Client: The surface my nanobody covers is a stretch of helix and the strand that runs out to the target's C-terminus. The target is a PepSY domain-containing protein from Chloroflexota, possibly just one domain of it.

Target: MDPKTIKSISAQIYRQFPEMSGIAPKVRARPVPESQRAFKKPAAPTYLLNYQTKAALPEGKSISRWVRVVVDAQGKIIKITTSH

Starting nanobody: QVQLQESGGGLVQAGGSLRLSCAASGNSFSNYYYGWYRQAPGKERELVASIAPGMRPNYADSVKGRFTISRDNAKNTVYLQMNSLKPEDTAVYYCAASRIVISPSPREIDFRYTYWGQGTQVTVSS

Backbone model:
């Protein structure tokens, strides 16, 4: 995936989830399900961007916070999933 | 099924203000992520502002500090207050609603199921 596209997606995510600012996502291509390939539908590849950090809690504790973003090959956001 | 109708667009001089309204009809107004998008001629549609239950409003850098998104649950309406308008803000403005899937935890916003209004023209003259 093009680094410019990752930067553009990340800018939107940082606006919506300020706690993720400055965090580089882990990027993975999502496989096309075998059933979709068997039906000859040209499924464009999608990508998963995973933003993760730890949020401070009282008494020195922390909690893992994550935002996972599914995008198409053009960087259009298809889905956002959050830890809460 | 959500139907969206935008209103409040028009011609305004630079430095002026407009308030856009997006009236939503259908079930469950509060279970949606709402966005205002804009598209200028020859340009791609871009997200301007968004609001969802339990989330802070989000703004594009180009409008931050000038635009305010809000919602009125009693009227099933989302607003975009646009102040200090610039000619660069000239575009068709679209309201969009994307379903929030609640049943699985974690929370999920699925933009594949986005409903769009027909758009309202905003023209800012110099």
């Amino acid at each position: 995936m093009d680094p410019k596209t990752i930067k553009s997606i990340s800018a939107q995510i940082y606006r919506q989830f300020p706690e993720m600012s400055g965090i580089a996502p882990k990027v993975r291509a999502r496989p096309v399900p075998e059933s979709q390939r068997a039906f000859k539908k040209p499924a464009a590849p999608t990508y998963l961007l995973n933003y993760q950090t730890k949020a401070a809690l009282p008494e020195g504790k922390s909690i893992s916070r994550w935002v996972r973003v599914v995008v198409d090959a053009q960087g259009k956001i298809i889905k956002i999933t959050t830890s809460h | 099924q959500v139907q969206l109708q935008e209103s409040g667009g028009g011609l305004v001089q630079a430095g002026g203000s407009l308030r856009l309204s997006c009236a939503a009809s259908g079930n469950s107004f509060s279970n949606y992520y709402y966005g205002w998008y804009r598209q200028a001629p020859g340009k791609e549609r871009e997200l301007v502002a968004s609001i969802a239950p339990g989330m802070r409003p989000n703004y594009a850098d180009s409008v931050k500090g000038r635009f305010t998104i809000s919602r009125d649950n009693a009227k099933n309406t989302v607003y975009l207050q646009m102040n200090s308008l610039k000619p660069e803000d000239t575009a068709v403005y679209y309201c969009a609603a994307s379903r929030i899937v609640i049943s699985p935890s974690p929370r999920e916003i699925d933009f594949r199921y986005t409903y769009w209004g027909q758009g309202t023209q905003v023209t800012v003259s110099s």

How do they meet?

Consultant: The structures and effects we discuss all come from computation, so they are plausible but untested by experiment. Numbering is sequential along each chain, without an antibody scheme. The binder's CDR1 and CDR2 face target Arg15, Gln16 and Phe17, while CDR3 pairs with the strand, covering target Ile77 through His84. This design is our first running best.

Client: All edits are in the binder. What about tyrosine 59 to histidine with isoleucine 109 to leucine?

Consultant: Predicted affinity falls. Tyr59 and Ile109 make backbone hydrogen bonds to target Arg15 and Ile80, respectively, and the variant has no reliable pose. The new residues could offer the same backbone bonds, so the contacts leave this unexplained.

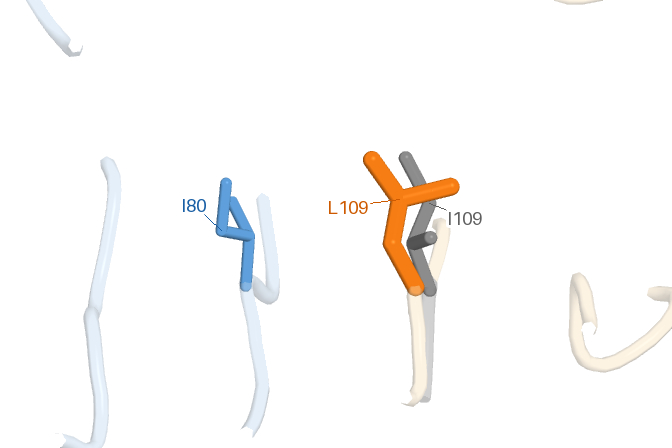
Isoleucine 109 to leucine beside target Ile80, with the old side chain gray, the new one orange and target residues blue. Here and below, any dashes link polar atoms that lie close in one sampled model; the discussion ignores those that don't recur across predictions.

Client: Tyrosine 59 to glutamine, with phenylalanine 111 to tyrosine?

Consultant: The pair is predicted to impair binding. Phe111 rests against target Ile77, Ile78 and Ile80, with a backbone bond to Ile78. A hydroxyl may suit that greasy patch poorly, but the pose is uncertain and Tyr59 changes too.

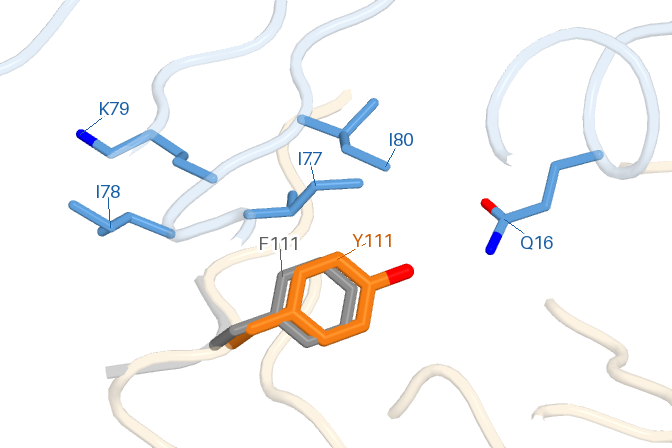
Phenylalanine 111 to tyrosine, with target Gln16 and Ile77 through Ile80.

Client: And phenylalanine 111 to tyrosine with glutamate 108 to asparagine?

Consultant: That variant is less likely to bind, by the model. Neutral asparagine cannot reproduce Glu108's salt bridge to target Lys79, and the isoleucine patch again faces a hydroxyl. With no dependable pose, either could be responsible.

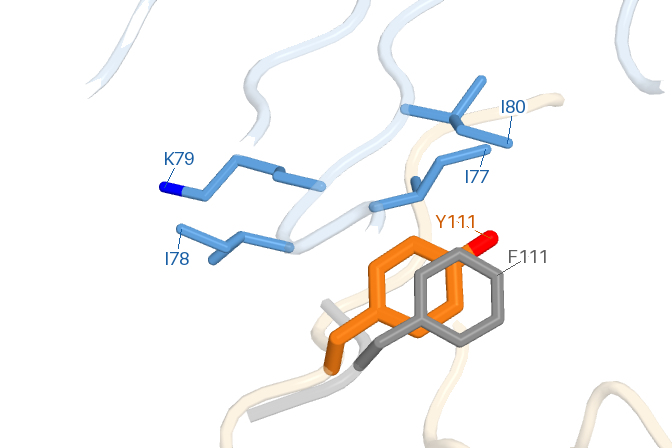
Phenylalanine 111 to tyrosine, overlaid on the earlier pose, with target Ile77 through Ile80.

Client: Tyrosine 33 to isoleucine and asparagine 58 to aspartate?

Consultant: They are predicted to destabilize the complex. Tyr33 hydrogen-bonds to target Gln16, and Asn58 lies against Arg15 and Gln16, bonding to the latter's backbone. Isoleucine has no polar group to replace the hydroxyl, which may matter, though the new placement is unclear.

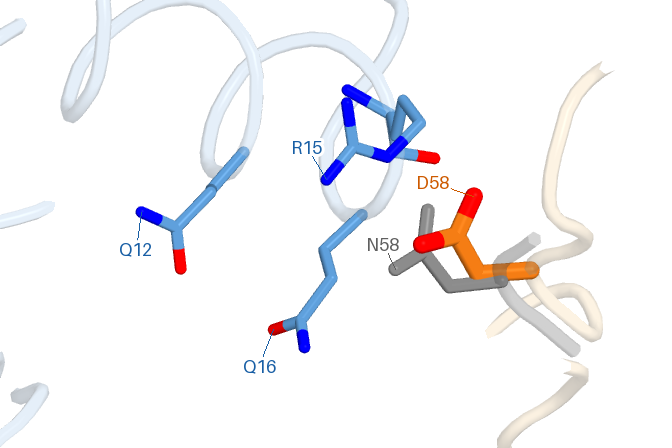
Asparagine 58 to aspartate, near target Gln12, Arg15 and Gln16.

Client: Serine 105 to alanine, plus arginine 112 to glycine?

Consultant: Predicted affinity drops. Ser105 hydrogen-bonds to target His84, and Arg112 leans on Ile78, and the variant finds no convincing pose. Glycine removes a like charge near target Lys79, but perhaps lost packing and a floppier loop outweigh that.

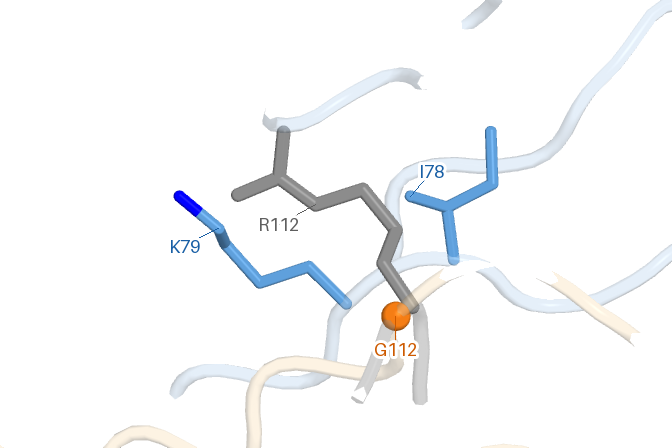
Arginine 112 to glycine, beside target Ile78 and Lys79.

Client: Arginine 107 to lysine with phenylalanine 111 to methionine?

Consultant: Binding is predicted to suffer, and the pose becomes unreliable. Arg107 pairs with target Thr82 through its backbone, as lysine could too. Flexible methionine may cover the isoleucines less well than a flat ring. The starting design remains the running best.

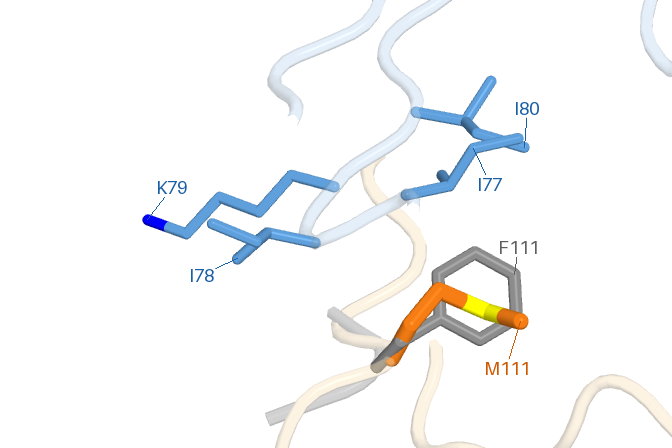
Phenylalanine 111 to methionine, with target Ile77 through Ile80.

Client: Arginine 56 to asparagine and proline 106 to isoleucine?

Consultant: Predicted affinity rises sharply, making this the running best. Arg56 has no lasting contact, whereas Asn56 sits against target Pro18. Ile106 keeps proline's packing on target Trp66 and Thr81 and adds a backbone bond to His84, plausibly because it has the amide hydrogen proline lacks. Binder Ser105 gains a backbone pairing with His84, and Glu108 trades its salt bridge for a hydrogen bond to Thr81. Neither edit can be credited alone.

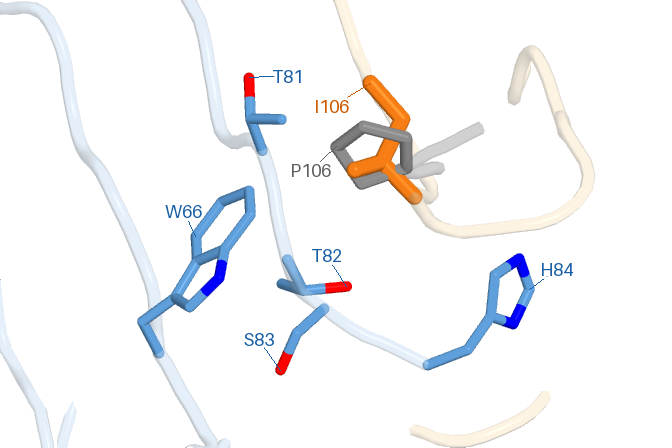
Proline 106 to isoleucine, with target Trp66 and Thr81 through His84.

Client: Building on that, isoleucine 102 to asparagine and serine 103 to glutamate?

Consultant: Predicted affinity holds about level, so the running best stays. Either residue at 102 only grazes target His84, and position 103 bonds to it through the backbone, so these side chains may matter little. Binder Asn56 gains contact with Gln16 and Glu108 regains its salt bridge, without evident benefit.

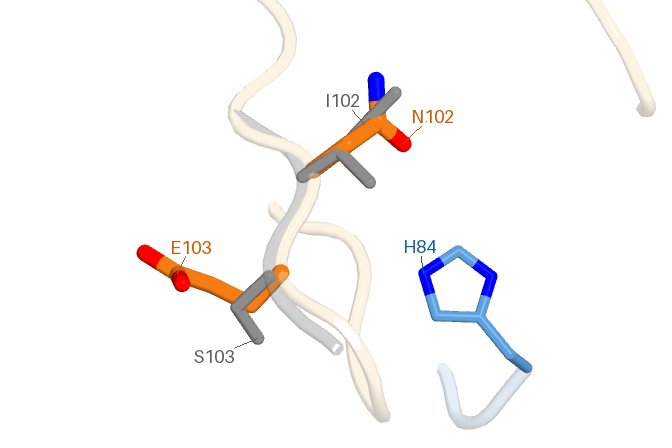
Serine 103 to glutamate and isoleucine 102 to asparagine, near target His84.

Client: Glutamate 108 to methionine, with aspartate 110 to valine?

Consultant: This is predicted to impair binding severely, leaving no trustworthy pose. Glu108 lies along target Lys79 and bonds to Thr81, while Asp110 brushes Ile78 and Lys79. Removing both negative charges beside a lysine may be the cost.

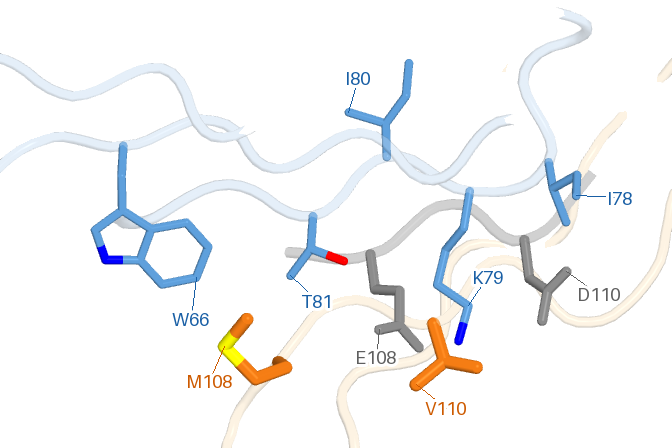
Glutamate 108 to methionine and aspartate 110 to valine, overlaid on the earlier pose, with target Trp66 and Ile78 through Thr81.

Client: Glutamate 108 to tyrosine and phenylalanine 111 to methionine?

Consultant: By the model, it is far less likely to bind. The glutamate by target Lys79 and Thr81 and the ring on the isoleucines go together, and no firm pose remains to show which matters more.

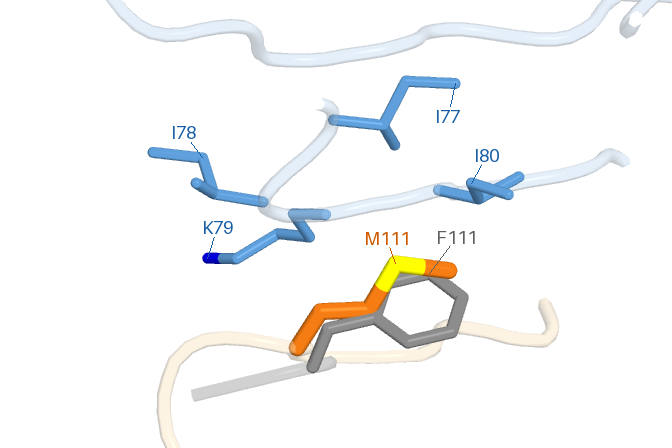
Phenylalanine 111 to methionine, facing target Ile77 through Ile80.

Client: Methionine 55 to isoleucine with glutamate 108 to tryptophan?

Consultant: Predicted binding is essentially unchanged, and we keep the running best. Ile55 covers target Gln16 and Phe17 as methionine does, and binder Asn56 gains packing and a backbone pairing with Gln16. Trp108 lies on target Lys79 and Thr81 without glutamate's hydrogen bond, and binder Arg112 no longer crowds Lys79. So 108 apparently needn't be acidic, which casts more suspicion on the edits at 110 and 111 in the previous two variants.

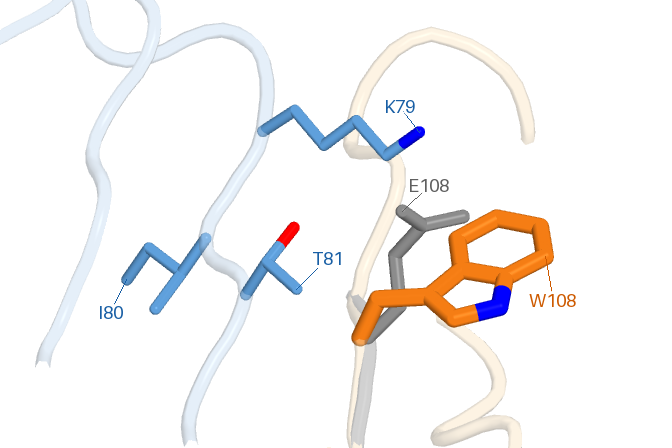
Glutamate 108 to tryptophan, beside target Lys79, Ile80 and Thr81.

Client: Valine 101 to arginine and serine 103 to threonine?

Consultant: They are predicted to improve binding, and become part of the running best. Neither residue at 101 makes steady contact, and Thr103 keeps serine's backbone bond to target His84. The contacts don't explain the gain, though an effect on loop shape is possible.

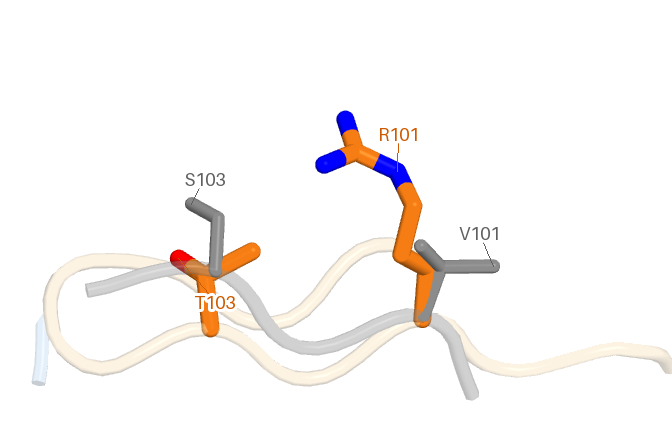
Serine 103 to threonine and valine 101 to arginine, with no target residue near enough to draw.

Client: Glycine 54 to histidine with asparagine 58 to aspartate?

Consultant: This is predicted to stabilize the complex, and takes over as the running best. His54 lightly touches target Phe17 and Thr82, where glycine has no steady contact. Asp58 turns a hydrogen bond with target Arg15 into a salt bridge, still resting on Gln16, while binder Asp61 loses its own bridge to Arg15. Binder Asn56 gains bonds to the backbones of Arg15 and Gln16. Aspartate fares worse alongside Ile33 in the starting design, so its value may depend on context.

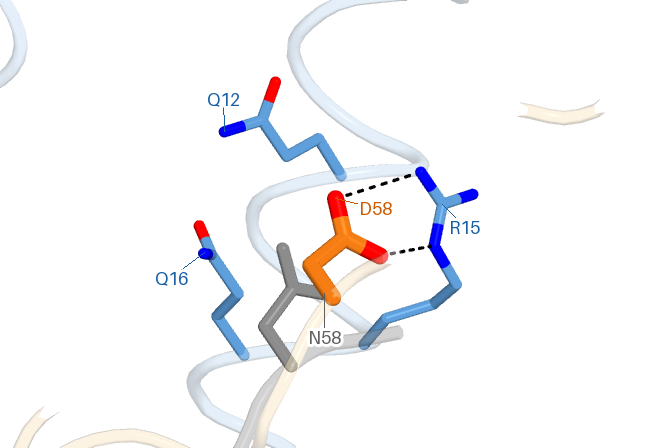
Asparagine 58 to aspartate, with target Gln12, Arg15 and Gln16.

Client: Arginine 107 to glycine and phenylalanine 111 to isoleucine?

Consultant: Predicted affinity falls steeply, with no credible pose. Arg107 now lies against target His84 and bonds to it, besides pairing with Thr82. Glycine may loosen that stretch, and isoleucine, though hydrophobic, may not span the patch Phe111 covers.

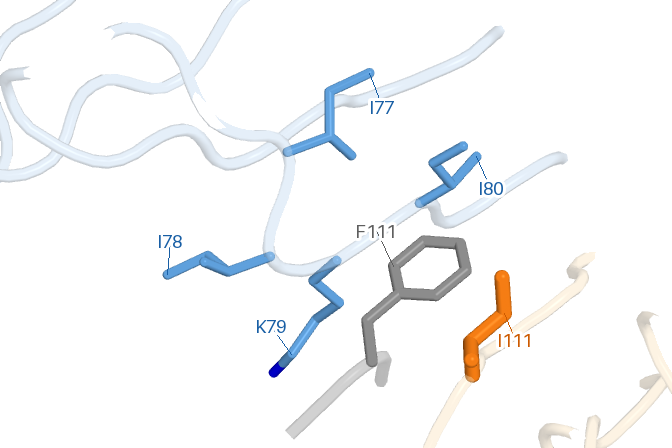
Phenylalanine 111 to isoleucine, overlaid on the earlier pose, with target Ile77 through Ile80.

Client: Serine 105 to glutamine, plus phenylalanine 111 to histidine?

Consultant: The complex is predicted to be greatly destabilized, and its pose is unresolved. Ser105 pairs with the backbone of target His84, where glutamine might crowd the loop. Histidine keeps a ring at 111, but is probably too polar for the isoleucines.

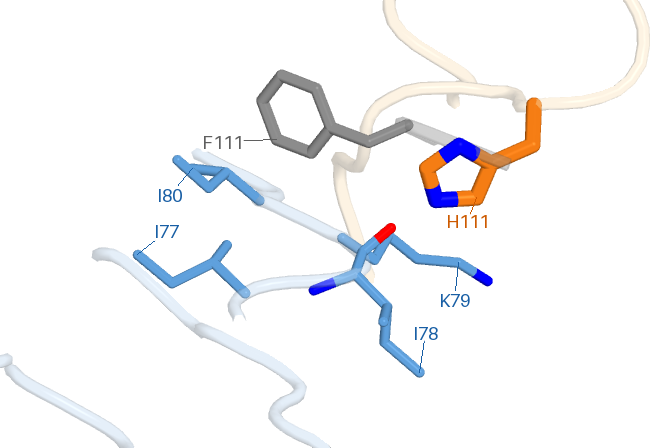
Phenylalanine 111 to histidine, overlaid on the earlier pose, with target Ile77 through Ile80.

Client: Aspartate 58 to glutamate and isoleucine 109 to methionine?

Consultant: The model makes this variant much less likely to bind. Glu58 keeps the salt bridge to target Arg15 but loses contact with Gln16. Met109 keeps the backbone pairing with target Ile80 and adds packing there, while binder Glu108 stops packing against Thr81. These modest shifts hardly explain so large a drop, though isoleucine's branched side chain may favor the strand shape.

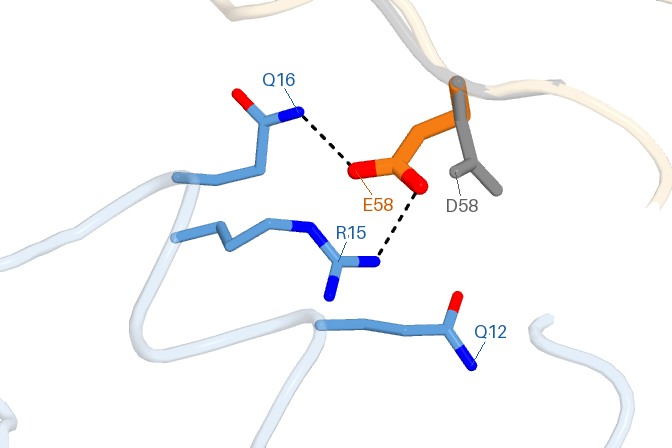
Aspartate 58 to glutamate, with the old binder overlaid on the new pose, near target Gln12, Arg15 and Gln16.

Client: Aspartate 58 to glutamine with isoleucine 106 to alanine?

Consultant: Predicted affinity stays about the same, as does the running best. Gln58 keeps contact with target Gln16 but has no salt bridge, and binder Asn56 loses its bond to Arg15. Ala106 gives up target Thr81 yet retains Trp66 and the backbone bond to His84, suggesting that bond matters more than bulk. Binder Glu108 swaps its Thr81 bond for the Lys79 salt bridge, perhaps compensating.

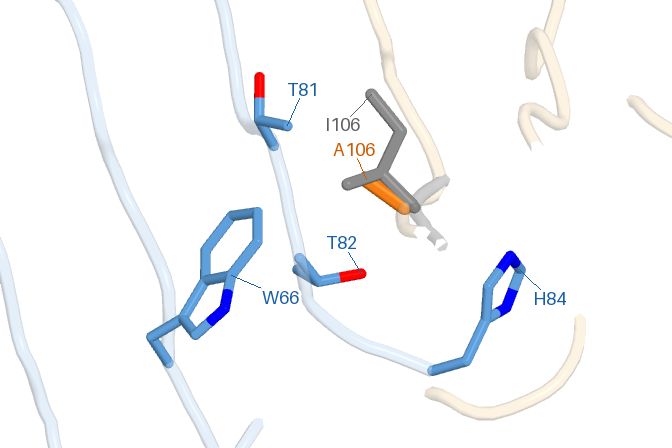
Isoleucine 106 to alanine, with target Trp66, Thr81, Thr82 and His84.

Client: Aspartate 58 to asparagine and arginine 101 to tyrosine?

Consultant: That is predicted to impair binding. Asn58 touches target Arg15 and Gln16 and bonds to Gln16, but the salt bridge goes, and binder Asn56 loses its hold on both residues. Tyr101, like arginine, has no steady contact. Since Gln58 manages without the bridge, the Asn56 losses or an indirect effect at 101 may matter more.

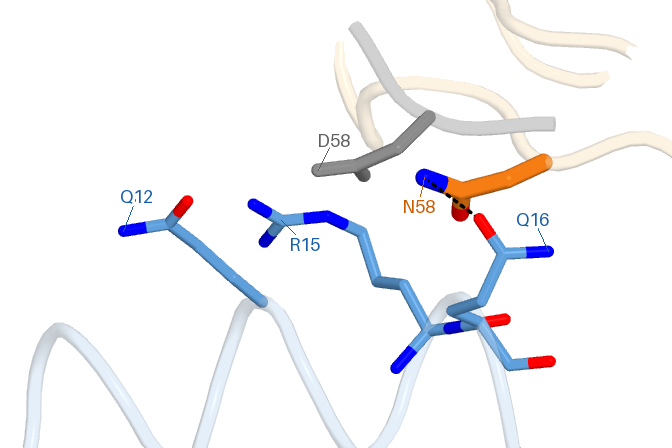
Aspartate 58 to asparagine, near target Gln12, Arg15 and Gln16.

Client: Which design comes out best, and what does this target want?

Consultant: The variant carrying His54, Asn56, Asp58, Arg101, Thr103 and Ile106. It has a confidently modelled interface and is predicted to bind far better than the start.

Final nanobody: QVQLQESGGGLVQAGGSLRLSCAASGNSFSNYYYGWYRQAPGKERELVASIAPHMNPDYADSVKGRFTISRDNAKNTVYLQMNSLKPEDTAVYYCAASRIRITPSIREIDFRYTYWGQGTQVTVSS

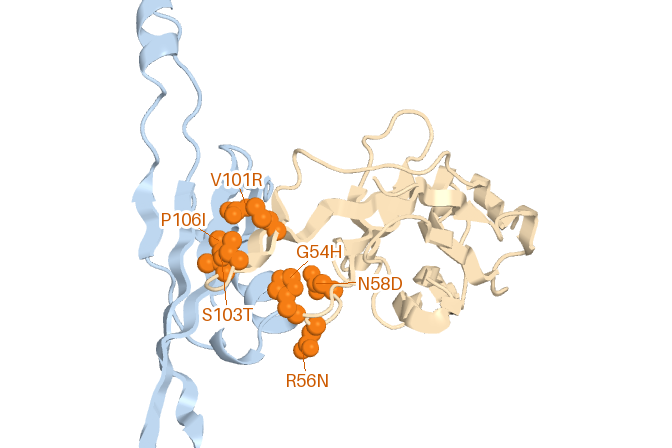
The whole final complex, with the target pale blue, the binder pale orange and side chains that differ from the start as orange spheres.

Consultant: The predictions favor a CDR3 whose backbone pairs with target Ile78, Ile80, Thr82 and His84, through binder positions 111, 109, 107 and 105. They favor phenylalanine at 111 on the isoleucine patch, isoleucine at 109, and a nonpolar residue with a free backbone amide at 106, beside target Trp66. Position 108 accepts glutamate or tryptophan along target Lys79 and Thr81.

On the helix side, they favor a hydrophobic residue at 55 against target Phe17, asparagine at 56 by Gln16 and Pro18, and a polar residue at 58 that keeps contact with Gln16, with aspartate also engaging Arg15.

They argue against replacing Phe111 or Ile109, putting glycine at 107 or 112, and removing both acids near target Lys79. Every edit comes paired with another, so each single-position preference remains an inference.